# Nanobody recognition of a Rieske domain-containing protein

The nanobody covered a surface made mostly of strands near the amino terminus of its target, a Rieske domain-containing protein from the Terrabacteria group. Nonpolar side chains lay there among polar and charged ones. All structures and binding outcomes described here were computed, and none was measured.

Target sequence: MALQFACKVSDLDAGEATCVTLPDGDGKAIKVAVVRDSDGIFHAIGDTCSHGDVPLSEGDVEDGTIECWGHGAQFDLETGQPTLPATEPVPVYELTLDGDDVLVDVDASK

Starting nanobody: EVQLLESGGGEVQPGGSLRLSCAASGFTSDYYFSSWYRQAPGKQREWVSHIYEDNYRYYAESVKGRFTISRDNAKNTLYLQMSSLRAEDTAVYYCARLVDYDDPDKFVWGQGTLVTVKP

Co-folded model of the target and the binder:
């Protein structure tokens, strides 16, 4: 799947996140956490915490990370790399801004 | 079981218009949004348009101003009005719907309808 609409830039203030569900190239539903960090930069990561199957979009955005509310694992928004207790990274998806549109490619993970 | 069936495809000259329909049947749950995607031969499937439950509509840049997504809830039908068609619009067009059926992440897809814009 090429880039597809996820949400509007205006839907999120700095430090906010939302979950959007988008199809991948096989038509499978992918849950994406779209995160606007404290500097206003947008990121797209897998919404499922690798430790506890908890939606990361409901977590706290801080200092280039998002913290899972389940057991407090933090995930780097640029790399998807966790802190303990999580041990497996989450996917980081390609994201592009086009005016007020946030576009995500769920088949192009970084 | 929810099923989507596209219709309205065909051959058209450049600058022409077509209206695609996507009839939904058998659904037992609400849905979050309905969409059109398209796939040209040898290319990845690409997003065309979304319409959300609150009637906000979004379009890929390549179709803005030429295509209009709409729906008729009484007929449970999604539409794509295409105008000013170009050769690069030639593709199989698919409708899709994200449904909250006992599995909230399920996408339902139609079989596709072919649009050919003759050179």
């Amino acid at each position: 799947m090429a880039l597809q609409f996820a949400c509007k830039v205006s839907d999120l203030d700095a430090g906010e996140a939302t979950c959007v569900t988008l199809p991948d190239g096989d038509g499978k539903a992918i849950k994406v956490a779209v995160v606007r960090d404290s500097d206003g930069i947008f990121h797209a990561i897998g919404d499922t915490c690798s430790h506890g199957d908890v939606p990361l979009s409901e977590g706290d955005v801080e200092d280039g990370t998002i913290e899972c509310w389940g057991h407090g694992a933090q995930f780097d928004l640029e790399t998807g790399q966790p802190t303990l207790p999580a041990t497996e990274p989450v996917p980081v998806y390609e994201l592009t801004l086009d005016g007020d549109d946030v576009l995500v490619d769920v088949d192009a993970s970084k | 079981e929810v099923q989507l069936l596209e219709s309205g495809g065909g051959e058209v000259q450049p600058g022409g218009s077509l209206r695609l329909s996507c009839a939904a049947s058998g659904f037992t749950s609400d849905y979050y949004f309905s969409s059109w995607y398209r796939q040209a031969p040898g290319k990845q499937r690409e997003w065309v348009s979304h319409i959300y439950e609150d009637n906000y509509r979004y379009y890929a840049e390549s179709v803005k101003g030429r295509f209009t997504i709409s729906r008729d809830n009484a007929k449970n039908t999604l539409y794509l009005q295409m105008s000013s068609l170009r050769a690069e619009d030639t593709a199989v067009y698919y409708c899709a719907r994200l449904v909250d059926y006992d599995d909230p992440d399920k996408f339902v897809w139609g079989q596709g309808t072919l649009v050919t814009v003759k050179p």

Residues are numbered sequentially along each chain, not by an antibody scheme, and belong to the binder unless assigned to the target.

At the start, framework Trp47 and the CDR2 residues His50, Tyr52 and Tyr58 gathered around target Phe5. Framework Tyr37, Arg45 and Trp109 together covered target Met1, Gln4, Pro23 and Gly27. In CDR3, Leu98 met target Thr21, Phe107 lay across target Thr21, Leu22, Pro23 and Ala29, and Asp105 paired with target Lys31.

## 1. p.Tyr58Lys

The CDR2 swap p.Tyr58Lys was predicted to be an improvement. Lysine kept the tyrosine's contact with target Phe5 and added a salt bridge to target Asp101, a plausible source of the gain: its hydrocarbon stem can rest on a ring while its tip reaches an acid. Elsewhere, Gln44 met target Met1 and Tyr52 left target Phe5. The swap was kept.

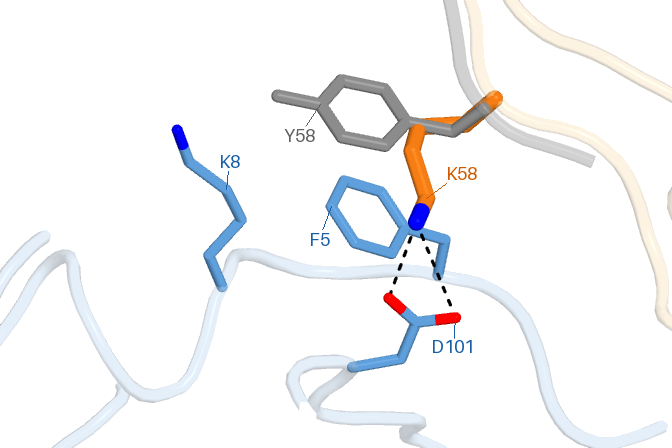
The site of p.Tyr58Lys, with the old side chain gray, the new one orange, and target Phe5, Lys8 and Asp101 blue. Here and below, any dashes link polar atoms that lie close in one sampled model; the discussion ignores those that don't recur across predictions.

## 2. p.His50Trp + p.Pro104Trp + p.Asp105Trp

The p.His50Trp + p.Pro104Trp + p.Asp105Trp variant was expected to bind far less avidly than the best design so far. His50 had rested on target Phe5, and Pro104 had shared a backbone hydrogen bond with target Ala29, which Asp105 grazed. The candidate could not be placed reliably and was dropped. Three indoles may have been too bulky, but none could be blamed alone.

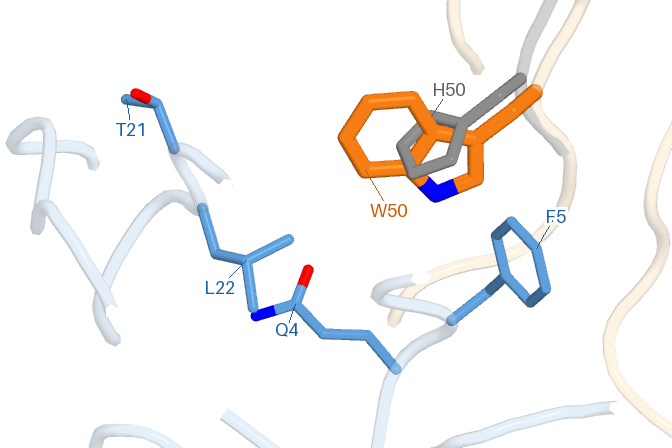
The site of p.His50Trp, with target Gln4, Phe5, Thr21 and Leu22.

## 3. p.Glu53Leu + p.Asp105Glu

According to the model, p.Glu53Leu + p.Asp105Glu likely had no appreciable effect on binding. Position 53 in CDR2 made no lasting contact as either residue. The longer Glu105 traded a faint touch on target Ala29 for a hydrogen bond to target Thr21, and Tyr56 met target Lys8. An exposed hydrogen bond may do little more than replace one to water. Neither swap was kept.

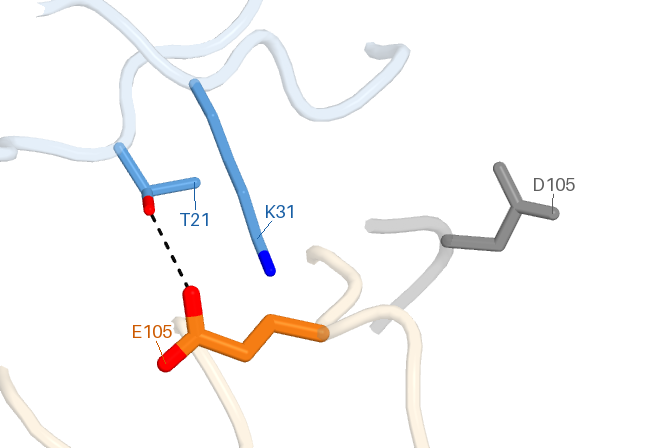
The site of p.Asp105Glu, with target Thr21 and Lys31 and the old binder overlaid on the new pose.

## 4. p.Asp102Gly + p.Asp103Gly

Predicted binding under p.Asp102Gly + p.Asp103Gly was preserved. In CDR3, Asp102 had only brushed target Lys31, and Asp103 had no regular partner. Neither glycine engaged the target, so the two acids appeared dispensable here. The best design so far stood.

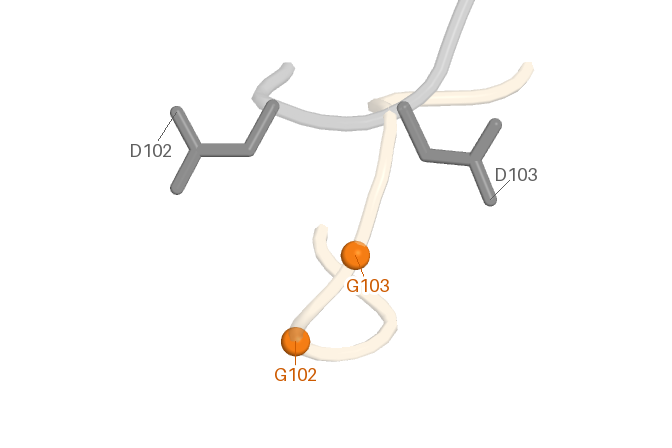
The sites of p.Asp102Gly + p.Asp103Gly, with the old binder overlaid on the new pose and no target residue near enough to draw.

## 5. p.Lys58Met + p.Asp102Lys + p.Phe107Met

The computed affinity conferred by p.Lys58Met + p.Asp102Lys + p.Phe107Met trailed far behind that of the best design so far. No dependable complex emerged, and the candidate was discarded. Besides reversing a peripheral charge, it removed both the partner of target Asp101 and the ring that spanned target Thr21, Leu22, Pro23 and Ala29. Either loss could have mattered.

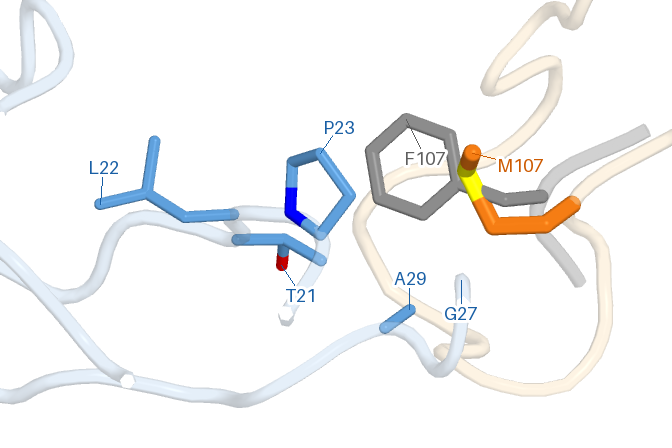
The site of p.Phe107Met, with target Thr21, Leu22, Pro23, Gly27 and Ala29.

## 6. p.Lys58Tyr + p.Asp102Trp

The modelled effect of p.Lys58Tyr + p.Asp102Trp on binding was strongly detrimental. Restoring tyrosine removed the charge facing target Asp101, while tryptophan put bulk where Asp102 had skimmed target Lys31. The binding geometry became uncertain. Since Tyr58 had been accommodated at the start, the reversion alone seemed an incomplete explanation. Both swaps were rejected.

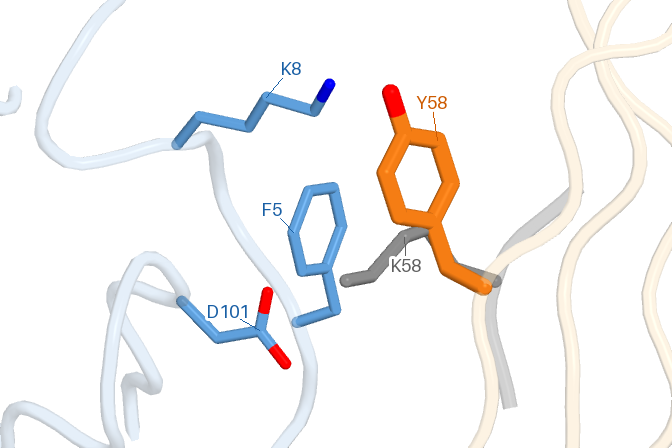
The site of p.Lys58Tyr, with target Phe5, Lys8 and Asp101.

## 7. p.Phe33Tyr + p.Asp103Glu

The pair p.Phe33Tyr + p.Asp103Glu was predicted to be a large setback. In CDR1, Phe33 had scarcely reached target Thr21, whereas Tyr33 hydrogen-bonded to its backbone. Position 103 stayed unengaged, and Gln44, Tyr52 and Tyr56 gained contacts with target Met1, Phe5 and Lys8, respectively. These additions did not explain the decline. The pair was dropped.

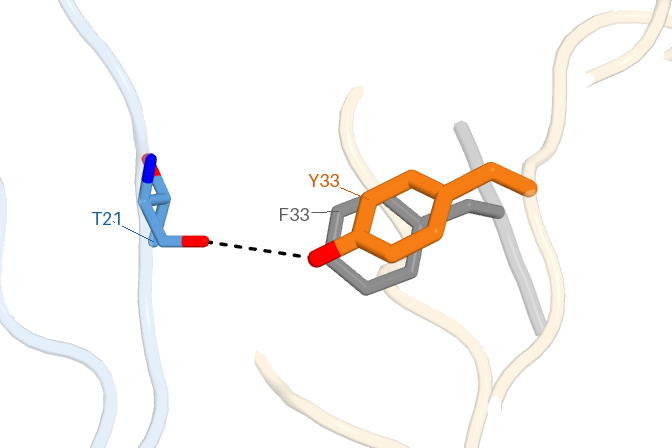
The site of p.Phe33Tyr, with target Thr21.

## 8. p.Phe33Lys + p.Asp105Glu

The p.Phe33Lys + p.Asp105Glu variant was expected to bind more avidly than the best design so far. Lys33 replaced a glancing contact with a hydrogen bond to the backbone of target Thr21, while position 105 lost its light touch on target Ala29. Gln44 went from resting on target Met1 to bonding with its backbone, His50 bonded to the backbone of target Phe5, and Tyr52 returned to that residue. Phe107 withdrew from target Thr21 and Leu22.

Tyr33 had also bonded to the backbone of target Thr21, so that bond alone was unlikely to account for the gain. Both swaps were carried forward.

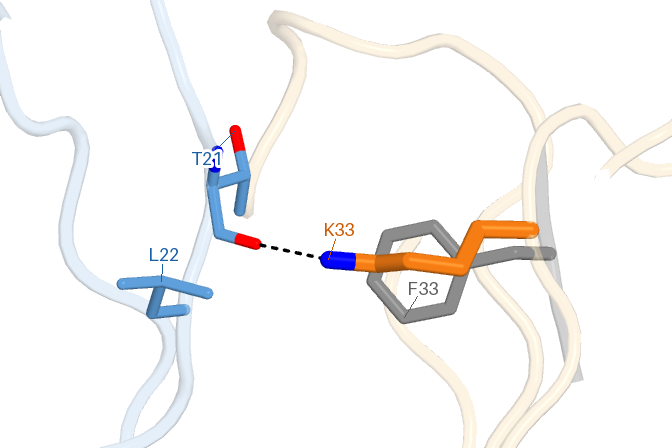
The site of p.Phe33Lys, with target Thr21 and Leu22.

## 9. p.Asp102Tyr + p.Pro104Tyr

According to the model, p.Asp102Tyr + p.Pro104Tyr likely left binding about the same. Asp102 had grazed target Cys19, Thr21 and Lys31, and Pro104 had lain against target Ala29 and Lys31. Neither tyrosine found a stable partner. The binder shifted, losing contacts at target Phe5 while Glu105 and Phe107 reached target Thr21, perhaps an even trade. The swaps were not retained.

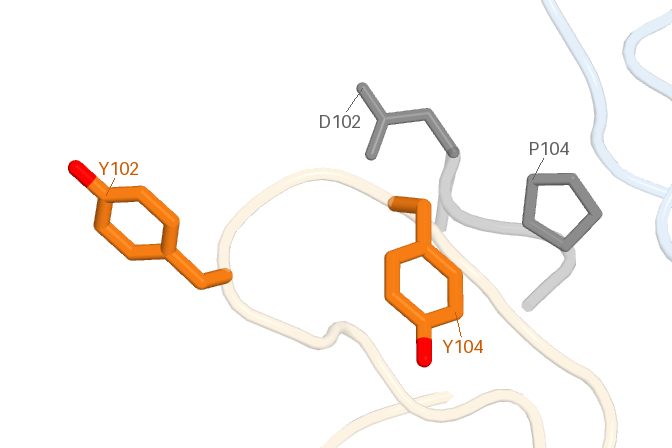
The sites of p.Asp102Tyr + p.Pro104Tyr, with the old binder overlaid on the new pose and no target residue near enough to draw.

## 10. p.Lys58Arg + p.Asp102Phe + p.Phe107Met

Predicted binding under p.Lys58Arg + p.Asp102Phe + p.Phe107Met was severely impaired. Arginine conserved the charge that had paired with target Asp101, yet no convincing placement was found. As in candidate 5, the Phe107 ring was removed, here from target Pro23 and Ala29. A flexible methionine may substitute poorly for that flat surface, although positions 58 and 102 changed both times too. The candidate was set aside.

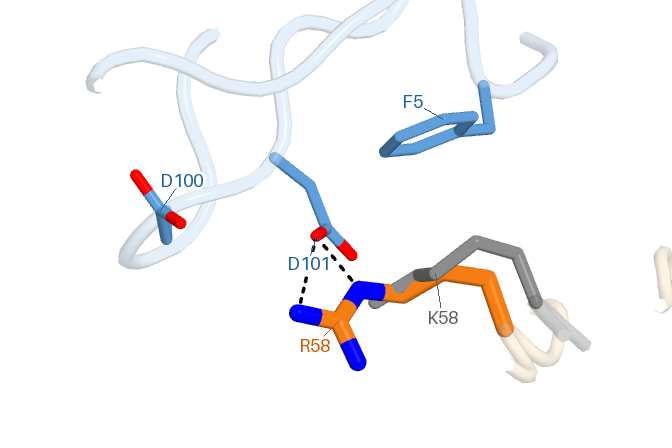
The site of p.Lys58Arg, with target Phe5, Asp100 and Asp101.

## 11. p.His50Phe + p.Leu98Ile

The computed affinity conferred by p.His50Phe + p.Leu98Ile fell far below that of the best design so far. Phenylalanine could not reproduce the histidine's hydrogen bond to the backbone of target Phe5, and isoleucine, branching closer to the main chain, may have fitted target Thr21 less well than leucine. Without a trustworthy complex, both explanations remained conjecture. Neither swap was kept.

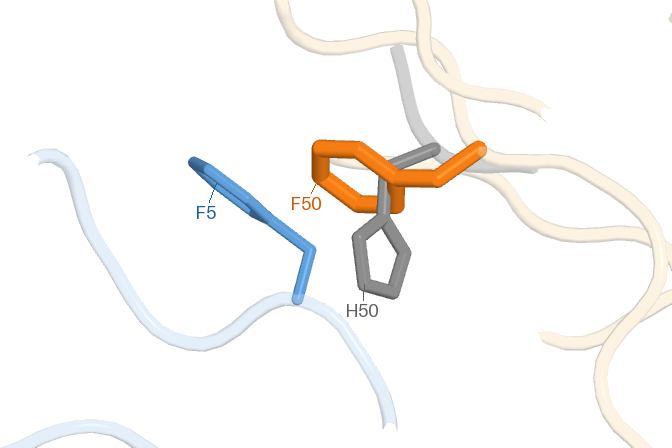
The site of p.His50Phe, with target Phe5.

## 12. p.Lys58Met + p.Asp102Arg

The modelled effect of p.Lys58Met + p.Asp102Arg on binding was detrimental. Met58 still lay against target Phe5 but could not form the salt bridge to target Asp101, and Arg102 lost the aspartate's faint contacts. Hydrogen bonds from Gln44 and His50 to the target backbone also disappeared. These polar losses may have outweighed new contacts by Glu105 and Phe107 around target Thr21. The pair was rejected.

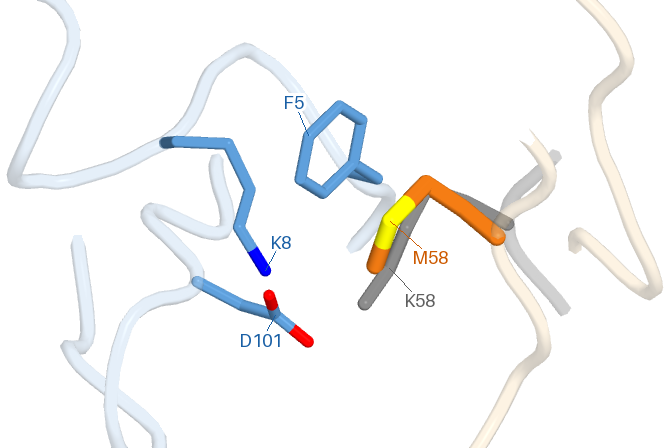
The site of p.Lys58Met, with target Phe5, Lys8 and Asp101.

## 13. p.Asn55Gly + p.Lys58Asn + p.Lys106Glu

The combination p.Asn55Gly + p.Lys58Asn + p.Lys106Glu was predicted to be an improvement. Asn58 stayed on target Phe5 without the salt bridge, position 55 in CDR2 remained unengaged, and Glu106 in CDR3 newly brushed target Ala29. The binder shifted: framework Gln44 and Arg45 hydrogen-bonded to the backbone of target Ala2, while target Phe5 lost its bond to His50 and its contacts with Tyr52 and Tyr56.

The new framework bonds may have compensated, though no single swap could be credited. All three were carried forward.

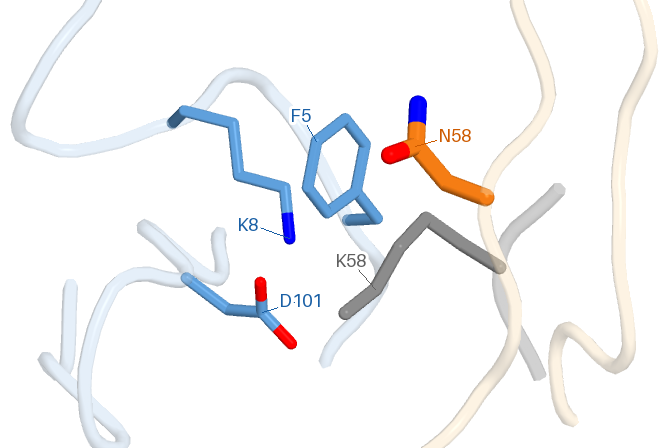
The site of p.Lys58Asn, with target Phe5, Lys8 and Asp101.

## 14. p.Tyr56Asp + p.Asp103Gly

The p.Tyr56Asp + p.Asp103Gly variant was expected to bind more avidly than the best design so far. Tyr56 in CDR2 had skimmed target Phe5, Lys8 and Asp11, and Asp103 had grazed target Lys31. Neither replacement held a contact. However, target Lys8 gained a hydrogen bond with binder Asn58 and was no longer near the like charge of binder Lys64, suggesting an indirect benefit. Both swaps were kept.

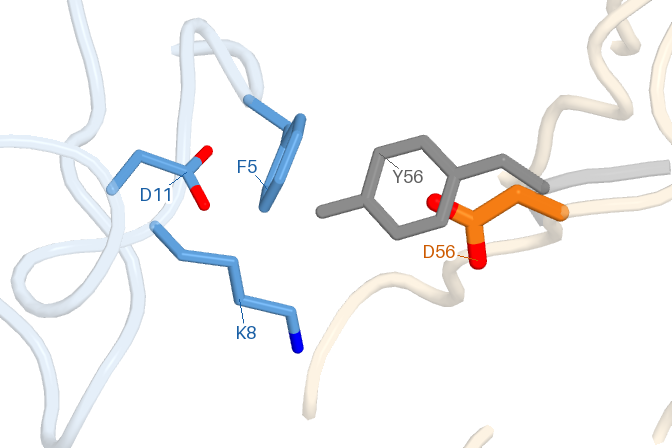
The site of p.Tyr56Asp, with target Phe5, Lys8 and Asp11.

## 15. p.Leu98Thr + p.Glu106Arg + p.Phe107Tyr

According to the model, p.Leu98Thr + p.Glu106Arg + p.Phe107Tyr likely diminished binding. Tyr107 retained the ring's contacts and added a hydrogen bond to the backbone of target Thr21, but the shorter Thr98 lost its hold on that residue. Arg106, like the glutamate, only brushed target Ala29. Lost packing or the reversed charge may have been responsible, though the swaps were not separated. The candidate was discarded.

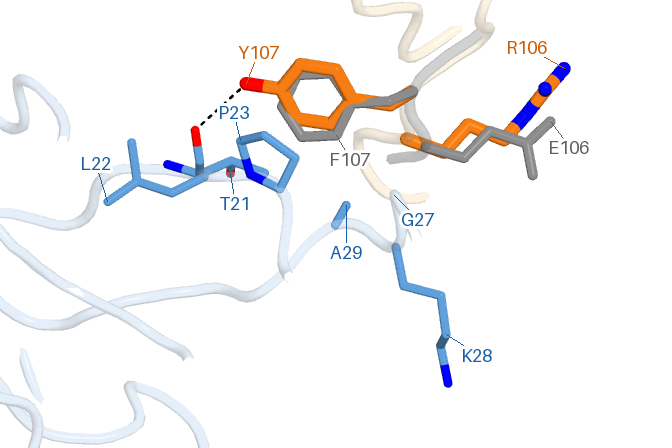
The sites of p.Glu106Arg + p.Phe107Tyr, with target Thr21, Leu22, Pro23, Gly27, Lys28 and Ala29.

## 16. p.Lys33Trp + p.Asn58Ile + p.Leu98Gln

The modelled effect of p.Lys33Trp + p.Asn58Ile + p.Leu98Gln on binding was strongly detrimental. Trp33 lost the bond to the backbone of target Thr21, a residue that Gln98 hardly reached. Ile58 rested on target Phe5 and Asp101 but gave up the bond to target Lys8. As the binder shifted, Tyr52 met target Phe5 and Lys8, but Arg45 lost its bond to target Ala2 and Lys64 its salt bridge to target Asp101. The damage was probably cumulative, and the swaps were dropped.

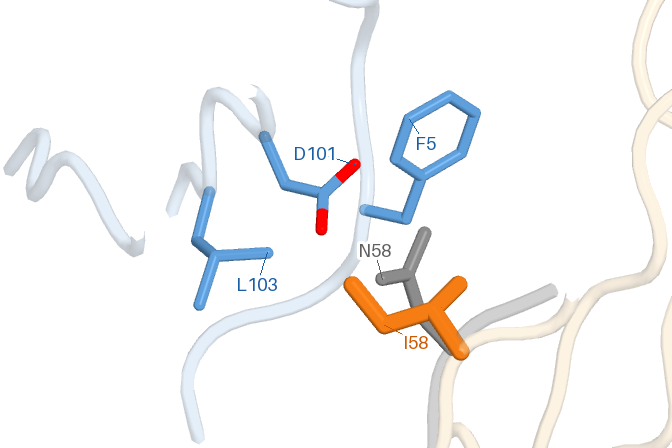
The site of p.Asn58Ile, with target Phe5, Asp101 and Leu103 and the old binder overlaid on the new pose.

## The resulting design

Candidate 14 was the best overall, with a confidently modelled interface and far better predicted binding than the start. It carried p.Phe33Lys + p.Asn55Gly + p.Tyr56Asp + p.Tyr58Asn + p.Asp103Gly + p.Asp105Glu + p.Lys106Glu.

Final nanobody: EVQLLESGGGEVQPGGSLRLSCAASGFTSDYYKSSWYRQAPGKQREWVSHIYEDGDRNYAESVKGRFTISRDNAKNTLYLQMSSLRAEDTAVYYCARLVDYDGPEEFVWGQGTLVTVKP

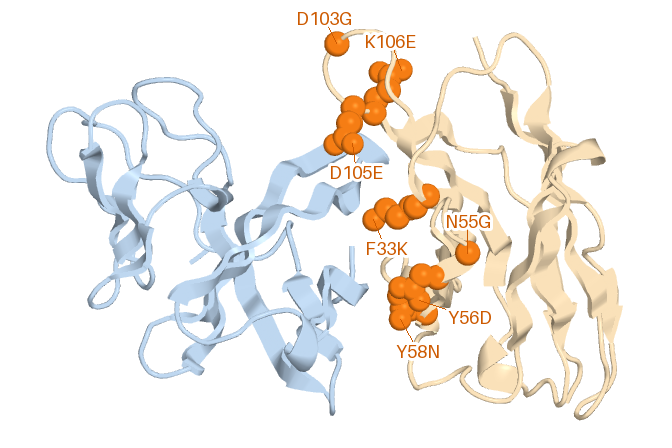
The whole final complex, with the target pale blue, the binder pale orange, and side chains that differ from the start as orange spheres.

## What the target asked of a binder

The predictions favored keeping the original packing: Trp47 and His50 on target Phe5, Tyr37 and Trp109 around target Pro23, leucine at 98 against target Thr21, and an aromatic ring at 107 across target Thr21, Leu22, Pro23 and Ala29.

Around that core, they favored polar partners. Lys33 and Glu105 bonded to target Thr21, the Arg45 backbone to that of target Ala2, and Lys64 paired with target Asp101. Position 58 did best when it combined contact with target Phe5 and a polar tip, as lysine or asparagine. Positions 55, 56 and 103 needed no direct contact and accepted small residues.

The predictions disfavored candidates with tryptophan or phenylalanine at 50, tyrosine or tryptophan at 33, methionine or isoleucine at 58, methionine at 107, or any tested replacement of Leu98. No candidate with added bulk at 102 or 104 improved. These swaps all came in combinations, so the cautions apply less firmly to any one alone.